The target was PurS, a bacterial subunit of phosphoribosylformylglycinamidine synthase, an enzyme of purine biosynthesis. Its sequence was: MARVVVNVMPKAEILDPQGQAVQRALGRIGVDGVADVRQGKRFELEVDDSVTDADVERMAEILLANTVIEDYVIVREEAK

The site comprised a β-strand (Asp71 to Arg76), the following loop (Glu77, Glu78), Asn7 on another strand, and an acidic helical patch (Asp53, Ala54, Glu57).

The binder was a nanobody, numbered sequentially along its chain, and began as: QVQLVESGGGVVQTGDSLMLSCTVSGHGFDKLTVGWFRQTPRKQREFVAAITVKFGETIYGNSVKGRFTVSRDNAKNMVYLRMNSLKPEDTAVYFCAVSRRKRLISSDAERYNYWGQGTQVTVSS

Modelled complex:
């Protein structure tokens, strides 16, 4: 088994309404000075040897990210 | 196809900083993931750091985390490794390497298809 991480963030040019809502909420609880908040997703996968890099790319492209408004990067680290 | 040239190696003292450069020729620099690896005569090749050129995602080997920073300059087709707080155990030949997978970053040397010639870094006591 190997660990695969997929980090998904809104594209820099795309509005992030969830981040904006968090920014406003921080102001209401008294935390000033937060100029911007961007919210993303992190997927941590345990995969067996049959799962190729192409398979992980397809998972991310089709399901884990909405590539119209989000970017993703796949991280594959050496097994320990 | 893709050609890689490392530069910036040399002899420095413990505690010094040094910046290595990797010049990447060929098309599609923004579609690359670039990694840094190092090799000593007695140890297996060790992962140092990597960056996705387009997205700026970085990962670091445990032995260099907090001391080394990888960055890129798209206008110059260059990737940098800034090495701070150098120790004698950082002495090695440093290689840059590339993968054509812009969205996949890995510490596994087998995922890198093109390798530079290497540049020697020697850290004296």
């Amino acid at each position: 088994m190997a660990r695969v991480v997929v980090n998904v963030m809104p594209k820099a040019e795309i509005l992030d309404p969830q981040g904006q809502a968090v920014q406003r909420a921080l102001g209401r609880i008294g935390v000033d000075g937060v100029a911007d908040v961007r919210q993303g997703k992190r997927f941590e996968l345990e995969v067996d040897d049959s799962v190729t890099d192409a398979d992980v790319e397809r998972m991310a492209e089709i399901l884990l990210a909405n590539t119209v408004i989000e970017d993703y990067v796949i991280v594959r680290e050496e097994a320990k | 196809q893709v050609q890689l040239v490392e530069s910036g190696g040399g002899v420095v003292q413990t505690g010094d900083s040094l910046m290595l450069s990797c010049t990447v020729s060929g098309h599609g620099f923004d579609k690359l993931t670039v990694g840094w690896f190092r090799q000593t005569p007695r140890k297996q090749r060790e992962f140092v750091a990597a960056i996705t050129v387009k997205f700026g995602e970085t990962i670091y080997g445990n032995s260099v985390k907090g001391r080394f920073t990888v960055s890129r300059d798209n206008a110059k087709n260059m990737v940098y490794l800034r090495m701070n707080s150098l120790k004698p155990e950082d002495t090695a030949v440093y290689f840059c390497a590339v993968s054509r997978r812009k969205r996949l970053i890995s510490s596994d040397a087998e995922r890198y298809n093109y390798w530079g010639q290497g540049t020697q870094v020697t850290v004296s006591s």

Its CDR3 ran alongside the target strand, while CDR2 met target Asn7, Asp71 and Val73. All structures and binding outcomes described here were computed, not measured.

In the p.Thr52Ile mutant, predicted recognition of the target was about equal to that of the starting design. In CDR2, isoleucine rested against target Val73, which threonine had only grazed. Hydrogen bonds from binder Glu57 and Ser107 were lost, possibly offsetting this nonpolar contact.

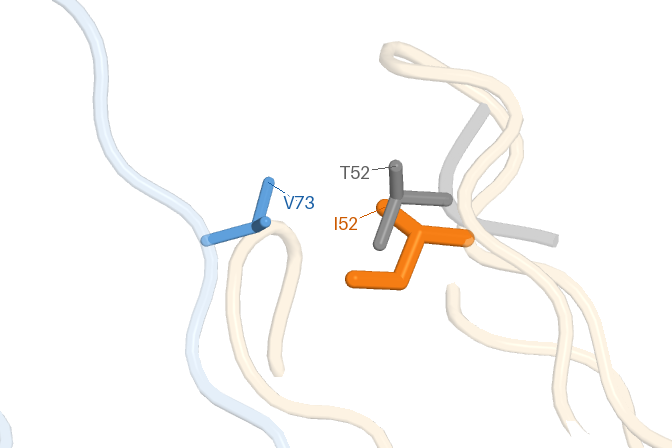
The p.Thr52Ile substitution, with the old side chain in gray, the new one in orange and target Val73 in blue. These views use one predicted model apiece and draw its polar contacts as dashes; the description keeps to bonds found in a majority of the models.

Following p.Ile105Arg, the binder was predicted to bind far more weakly, and no reliable complex emerged. Ile105 in CDR3 had lain against target Val75 while its backbone paired with Ile74 and Arg76. A long, charged side chain probably suited this nonpolar spot poorly.

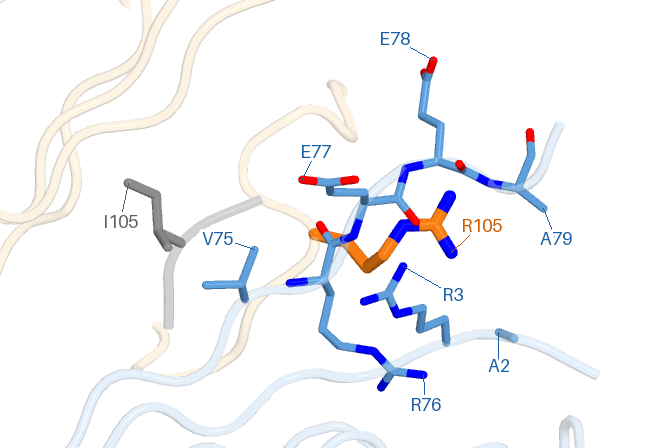
The p.Ile105Arg mutant laid onto the earlier pose, near target Val75 and Arg76.

According to the model, p.Arg103His likely enhanced binding, and this mutant became the best design so far. Like arginine, the CDR3 histidine touched target Tyr72, hydrogen-bonded to its backbone and paired main chains with Ile74. Binder Ile105 also reached target Val73. The compact ring may have fitted the strand better, although its own contacts did not explain the gain.

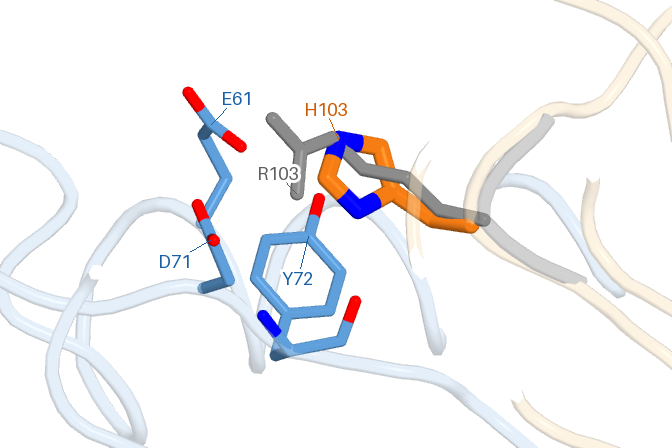
The p.Arg103His substitution beside target Asp71 and Tyr72.

With p.Asp108Thr, the complex was expected to form about as readily as with the best design so far. Threonine removed a negative charge from CDR3 next to target Glu78, but only skimmed that residue and Arg76. Reduced repulsion may have been balanced by reduced contact.

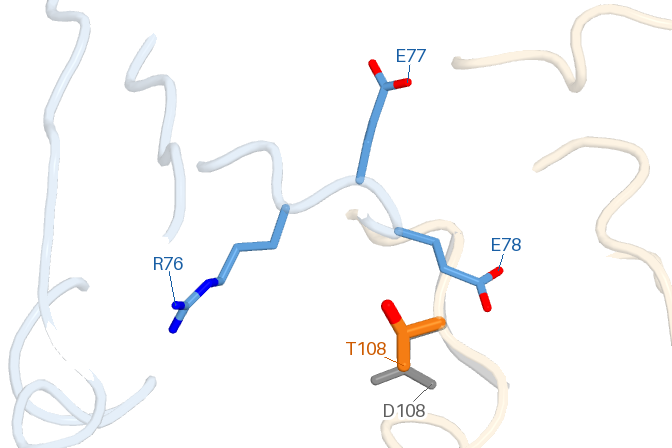
The p.Asp108Thr substitution near target Arg76 and Glu78.

Following p.Leu104Gln/p.Ser107Gly, predicted binding was reduced. In CDR3, Leu104 had lain against target Asp53, Ile74 and Arg76, whereas glutamine kept only Arg76, adding a hydrogen bond to it. Gly107 made a backbone bond to Arg76, where serine had been only loosely engaged. Lost nonpolar contact or greater loop flexibility could have been responsible.

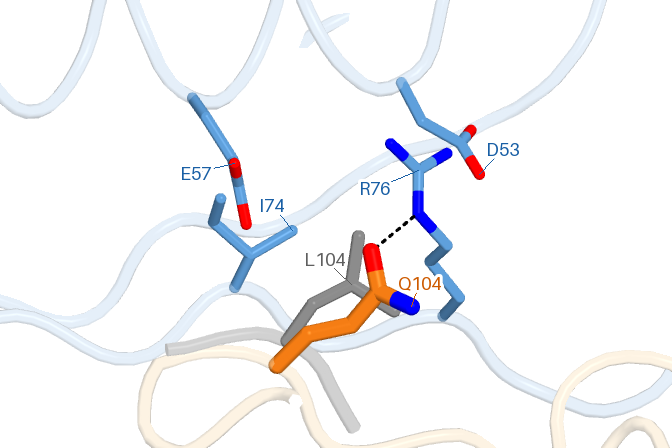
The p.Leu104Gln substitution among target Asp53, Ile74 and Arg76.

In the p.Phe55Tyr/p.Arg101Lys mutant, modelled recognition roughly matched that of the best design so far. Tyr55 in CDR2 still covered target Asp71 and Val73, and Lys101 in CDR3 kept the salt bridge to target Glu57. Binder Ile59 also reached target Glu77. Preserving the ring and the charge apparently sufficed.

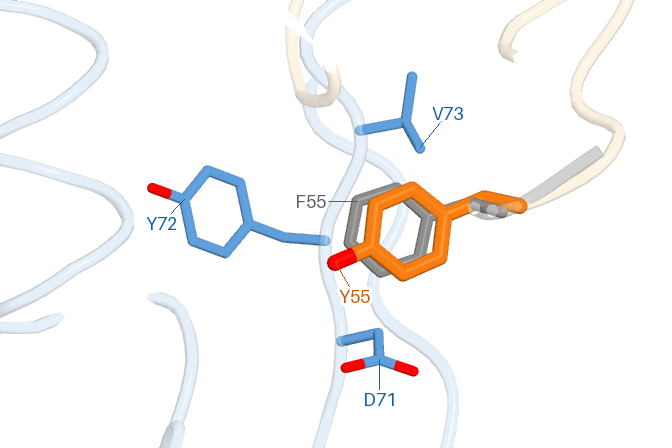
The p.Phe55Tyr substitution beside target Asp71 and Val73.

After p.His103Pro/p.Arg111Lys, the binder was expected to bind far more weakly, and it could not be placed with confidence. Proline lacks a backbone NH and may have disrupted the pairing that His103 had made with the target strand. Lysine might also have failed to reproduce the salt bridges from CDR3 Arg111 to target Asp53 and Glu78.

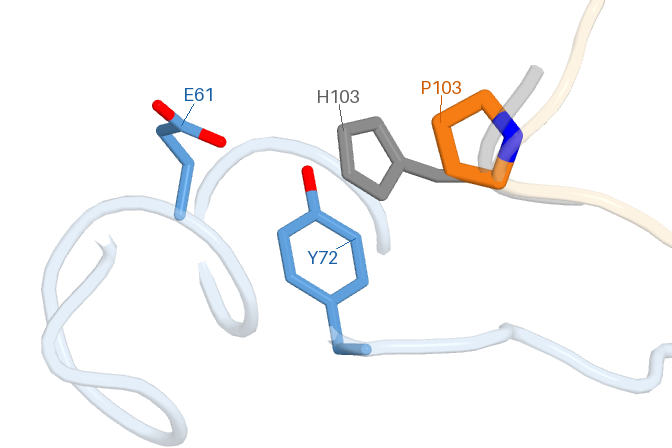
The p.His103Pro substitution near target Glu61 and Tyr72.

The model indicated that p.Phe55Trp/p.Ser106Tyr likely diminished binding greatly, leaving no dependable arrangement. Phe55 had covered target Asp71 and Val73, and CDR3 Ser106 had hydrogen-bonded to the Arg76 backbone. Both replacements were bulkier, so crowding at either position was plausible.

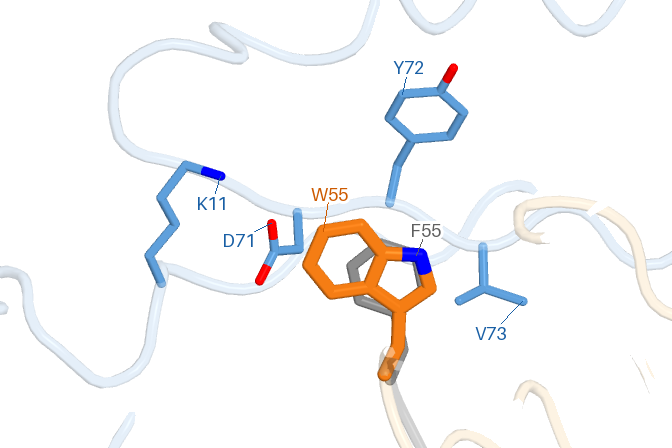
The p.Phe55Trp substitution near target Lys11, Asp71 and Val73.

With p.Arg101Tyr, the complex was predicted to form far less readily. The salt bridge to target Glu57 gave way to a glancing contact. Since lysine had been tolerated here, the acidic helix appeared to call for a positive charge.

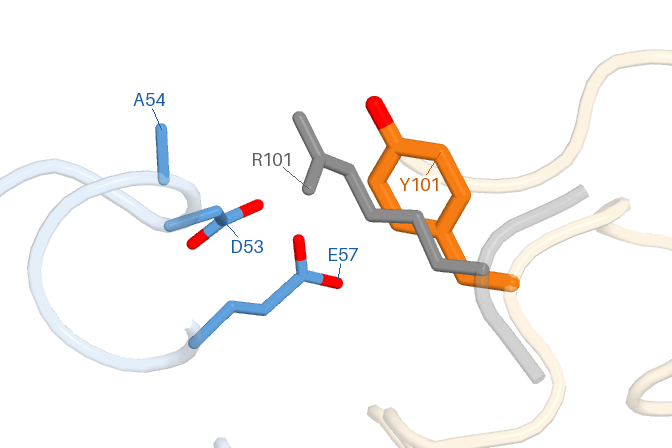
The p.Arg101Tyr substitution facing target Asp53, Ala54 and Glu57.

Following p.His103Arg/p.Arg111Ser, computed binding was reduced. Arg103 kept the strand contacts and added a salt bridge to target Asp71, but Ser111 replaced two salt bridges with a hydrogen bond to Asp53. Contacts from binder Glu57 to target Asn7 and from binder Ile105 to target Val73 also disappeared. Arginine had already fared worse than histidine at 103, so serine's share of the loss was uncertain.

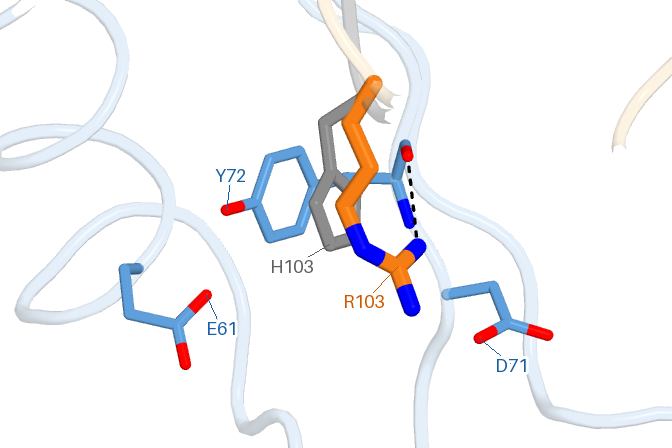
The p.His103Arg substitution beside target Asp71 and Tyr72.

In the p.Thr52Val mutant, predicted recognition was poorer than in the best design so far. Valine, like threonine, only brushed target Val73, and binder Ile105 lost its contact with that residue. Valine may have given up the hydroxyl without gaining isoleucine's reach, though the contacts offered little explanation.

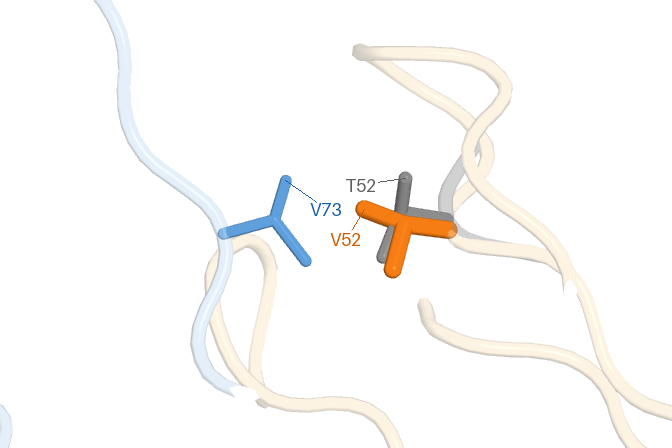
The p.Thr52Val substitution near target Val73.

Following p.Phe55Trp/p.Glu57Asp, the binder was predicted to bind more weakly. Trp55 hydrogen-bonded to target Asp71 but no longer covered Val73. The shorter binder Asp57, also in CDR2, still touched Val73 but lost the hydrogen bond to target Asn7. Either loss could have mattered, and binder Arg101's new contact with target Asp53 apparently did not compensate.

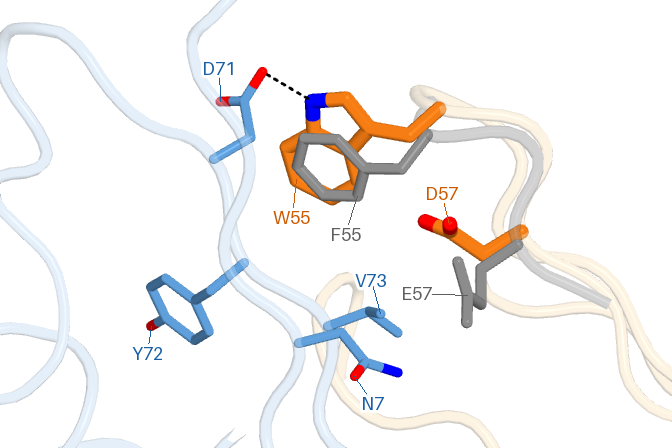
The p.Phe55Trp/p.Glu57Asp substitutions near target Asn7, Asp71 and Val73.

By the model's account, p.Ser107Asp/p.Arg111His likely diminished binding. Asp107 gained contact with target Glu77 and bonds to the Arg76 and Glu78 backbones, but brought negative charge to an acidic loop. His111 hydrogen-bonded to target Asp53 without forming either of arginine's salt bridges, and binder Leu104 lost touch with Asp53. Both substitutions plausibly worsened the charge match.

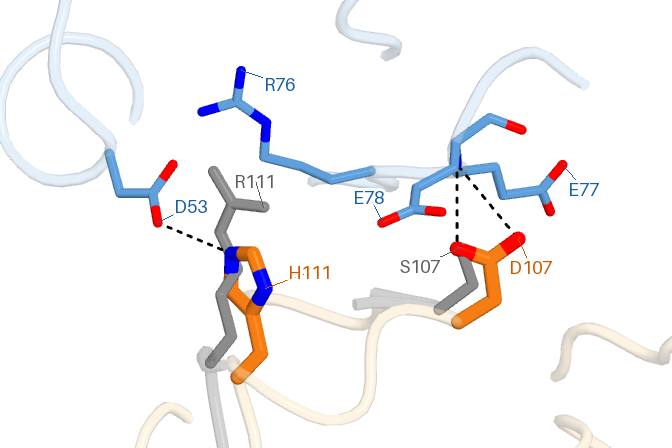
The p.Ser107Asp/p.Arg111His substitutions near target Asp53, Arg76, Glu77 and Glu78.

With p.Arg100Leu/p.Ser107Asn, the complex was expected to form more readily, and this mutant became the best design so far. Unlike the loosely engaged serine, Asn107 lay against target Glu77 and hydrogen-bonded to the Glu78 backbone, without adding charge. Binder Ile59 and Arg101 gained contacts with target Glu77 and Asp53, respectively, while Ile105 left Val73. Neither residue at CDR3 position 100 touched the target consistently, but an indirect contribution from leucine could not be excluded.

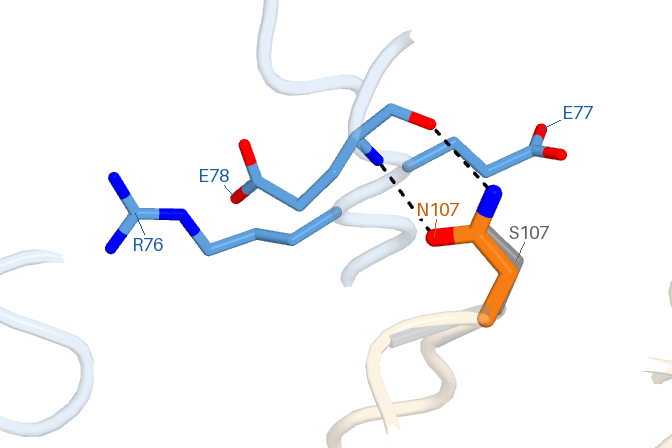
The p.Ser107Asn substitution beside target Arg76, Glu77 and Glu78.

Following p.Ser106Ala/p.Asn107Tyr, predicted binding was sharply reduced, and the position of the binder became uncertain. Alanine removed the hydroxyl that had bonded to the target Arg76 backbone, and tyrosine replaced the amide beside Glu77 and Glu78 with a large ring. Either could have unseated this end of CDR3.

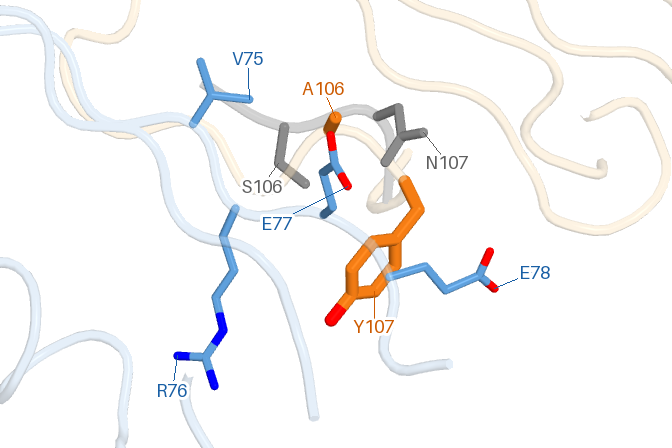
The p.Ser106Ala/p.Asn107Tyr substitutions near target Val75 to Glu78.

In the p.Leu104Ile mutant, computed recognition was about equal to that of the best design so far. Isoleucine retained target Asp53 and Ile74 and exchanged Arg76 for target Glu57, suggesting that either aliphatic shape could fill the space between helix and strand.

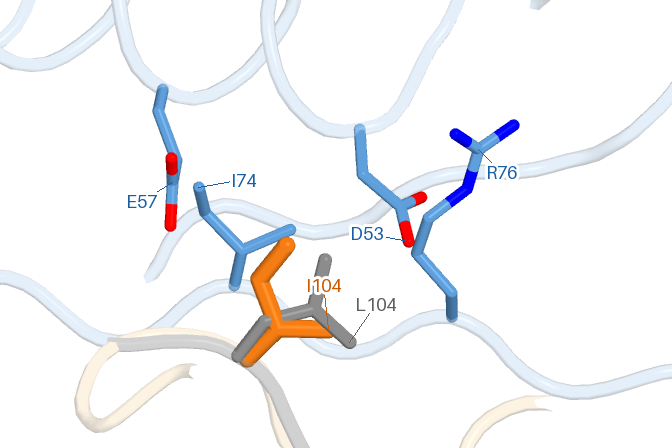
The p.Leu104Ile substitution among target Asp53, Glu57, Ile74 and Arg76.

The best design overall carried p.Arg100Leu/p.Arg103His/p.Ser107Asn. Its predicted binding was far better than that of the starting design, with moderate confidence in the modelled interface. Its sequence was: QVQLVESGGGVVQTGDSLMLSCTVSGHGFDKLTVGWFRQTPRKQREFVAAITVKFGETIYGNSVKGRFTVSRDNAKNMVYLRMNSLKPEDTAVYFCAVSLRKHLISNDAERYNYWGQGTQVTVSS

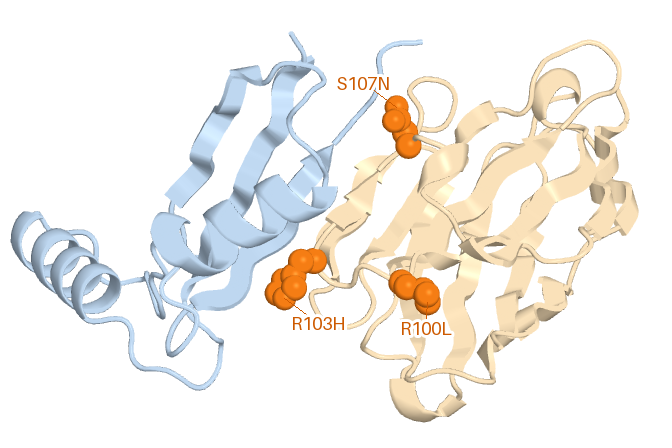
The final complex, with the target in pale blue, the binder in pale orange and the substituted side chains as orange spheres.

The predictions favored a CDR3 whose backbone paired with target Ile74 and Arg76, with histidine at binder position 103, leucine or isoleucine at 104, and isoleucine at 105 against target Val75. They favored a positive side chain at 101 facing the acidic helix and, less conclusively, arginine at 111 bridging target Asp53 and Glu78. Small, neutral polar residues, Ser106 and Asn107, appeared to suit the target backbone at Arg76 and Glu78. In CDR2, phenylalanine or tyrosine at 55 covered target Asp71 and Val73, with binder Glu57 reaching Asn7.

The predictions clearly disfavored arginine at 105 and tyrosine at 101, and less strongly valine at 52. Proline at 103, glutamine at 104, tryptophan at 55, aspartate at 57, glycine, aspartate or tyrosine at 107, and every replacement tried at 106 or 111 also appeared best avoided, although each was tested only alongside another substitution.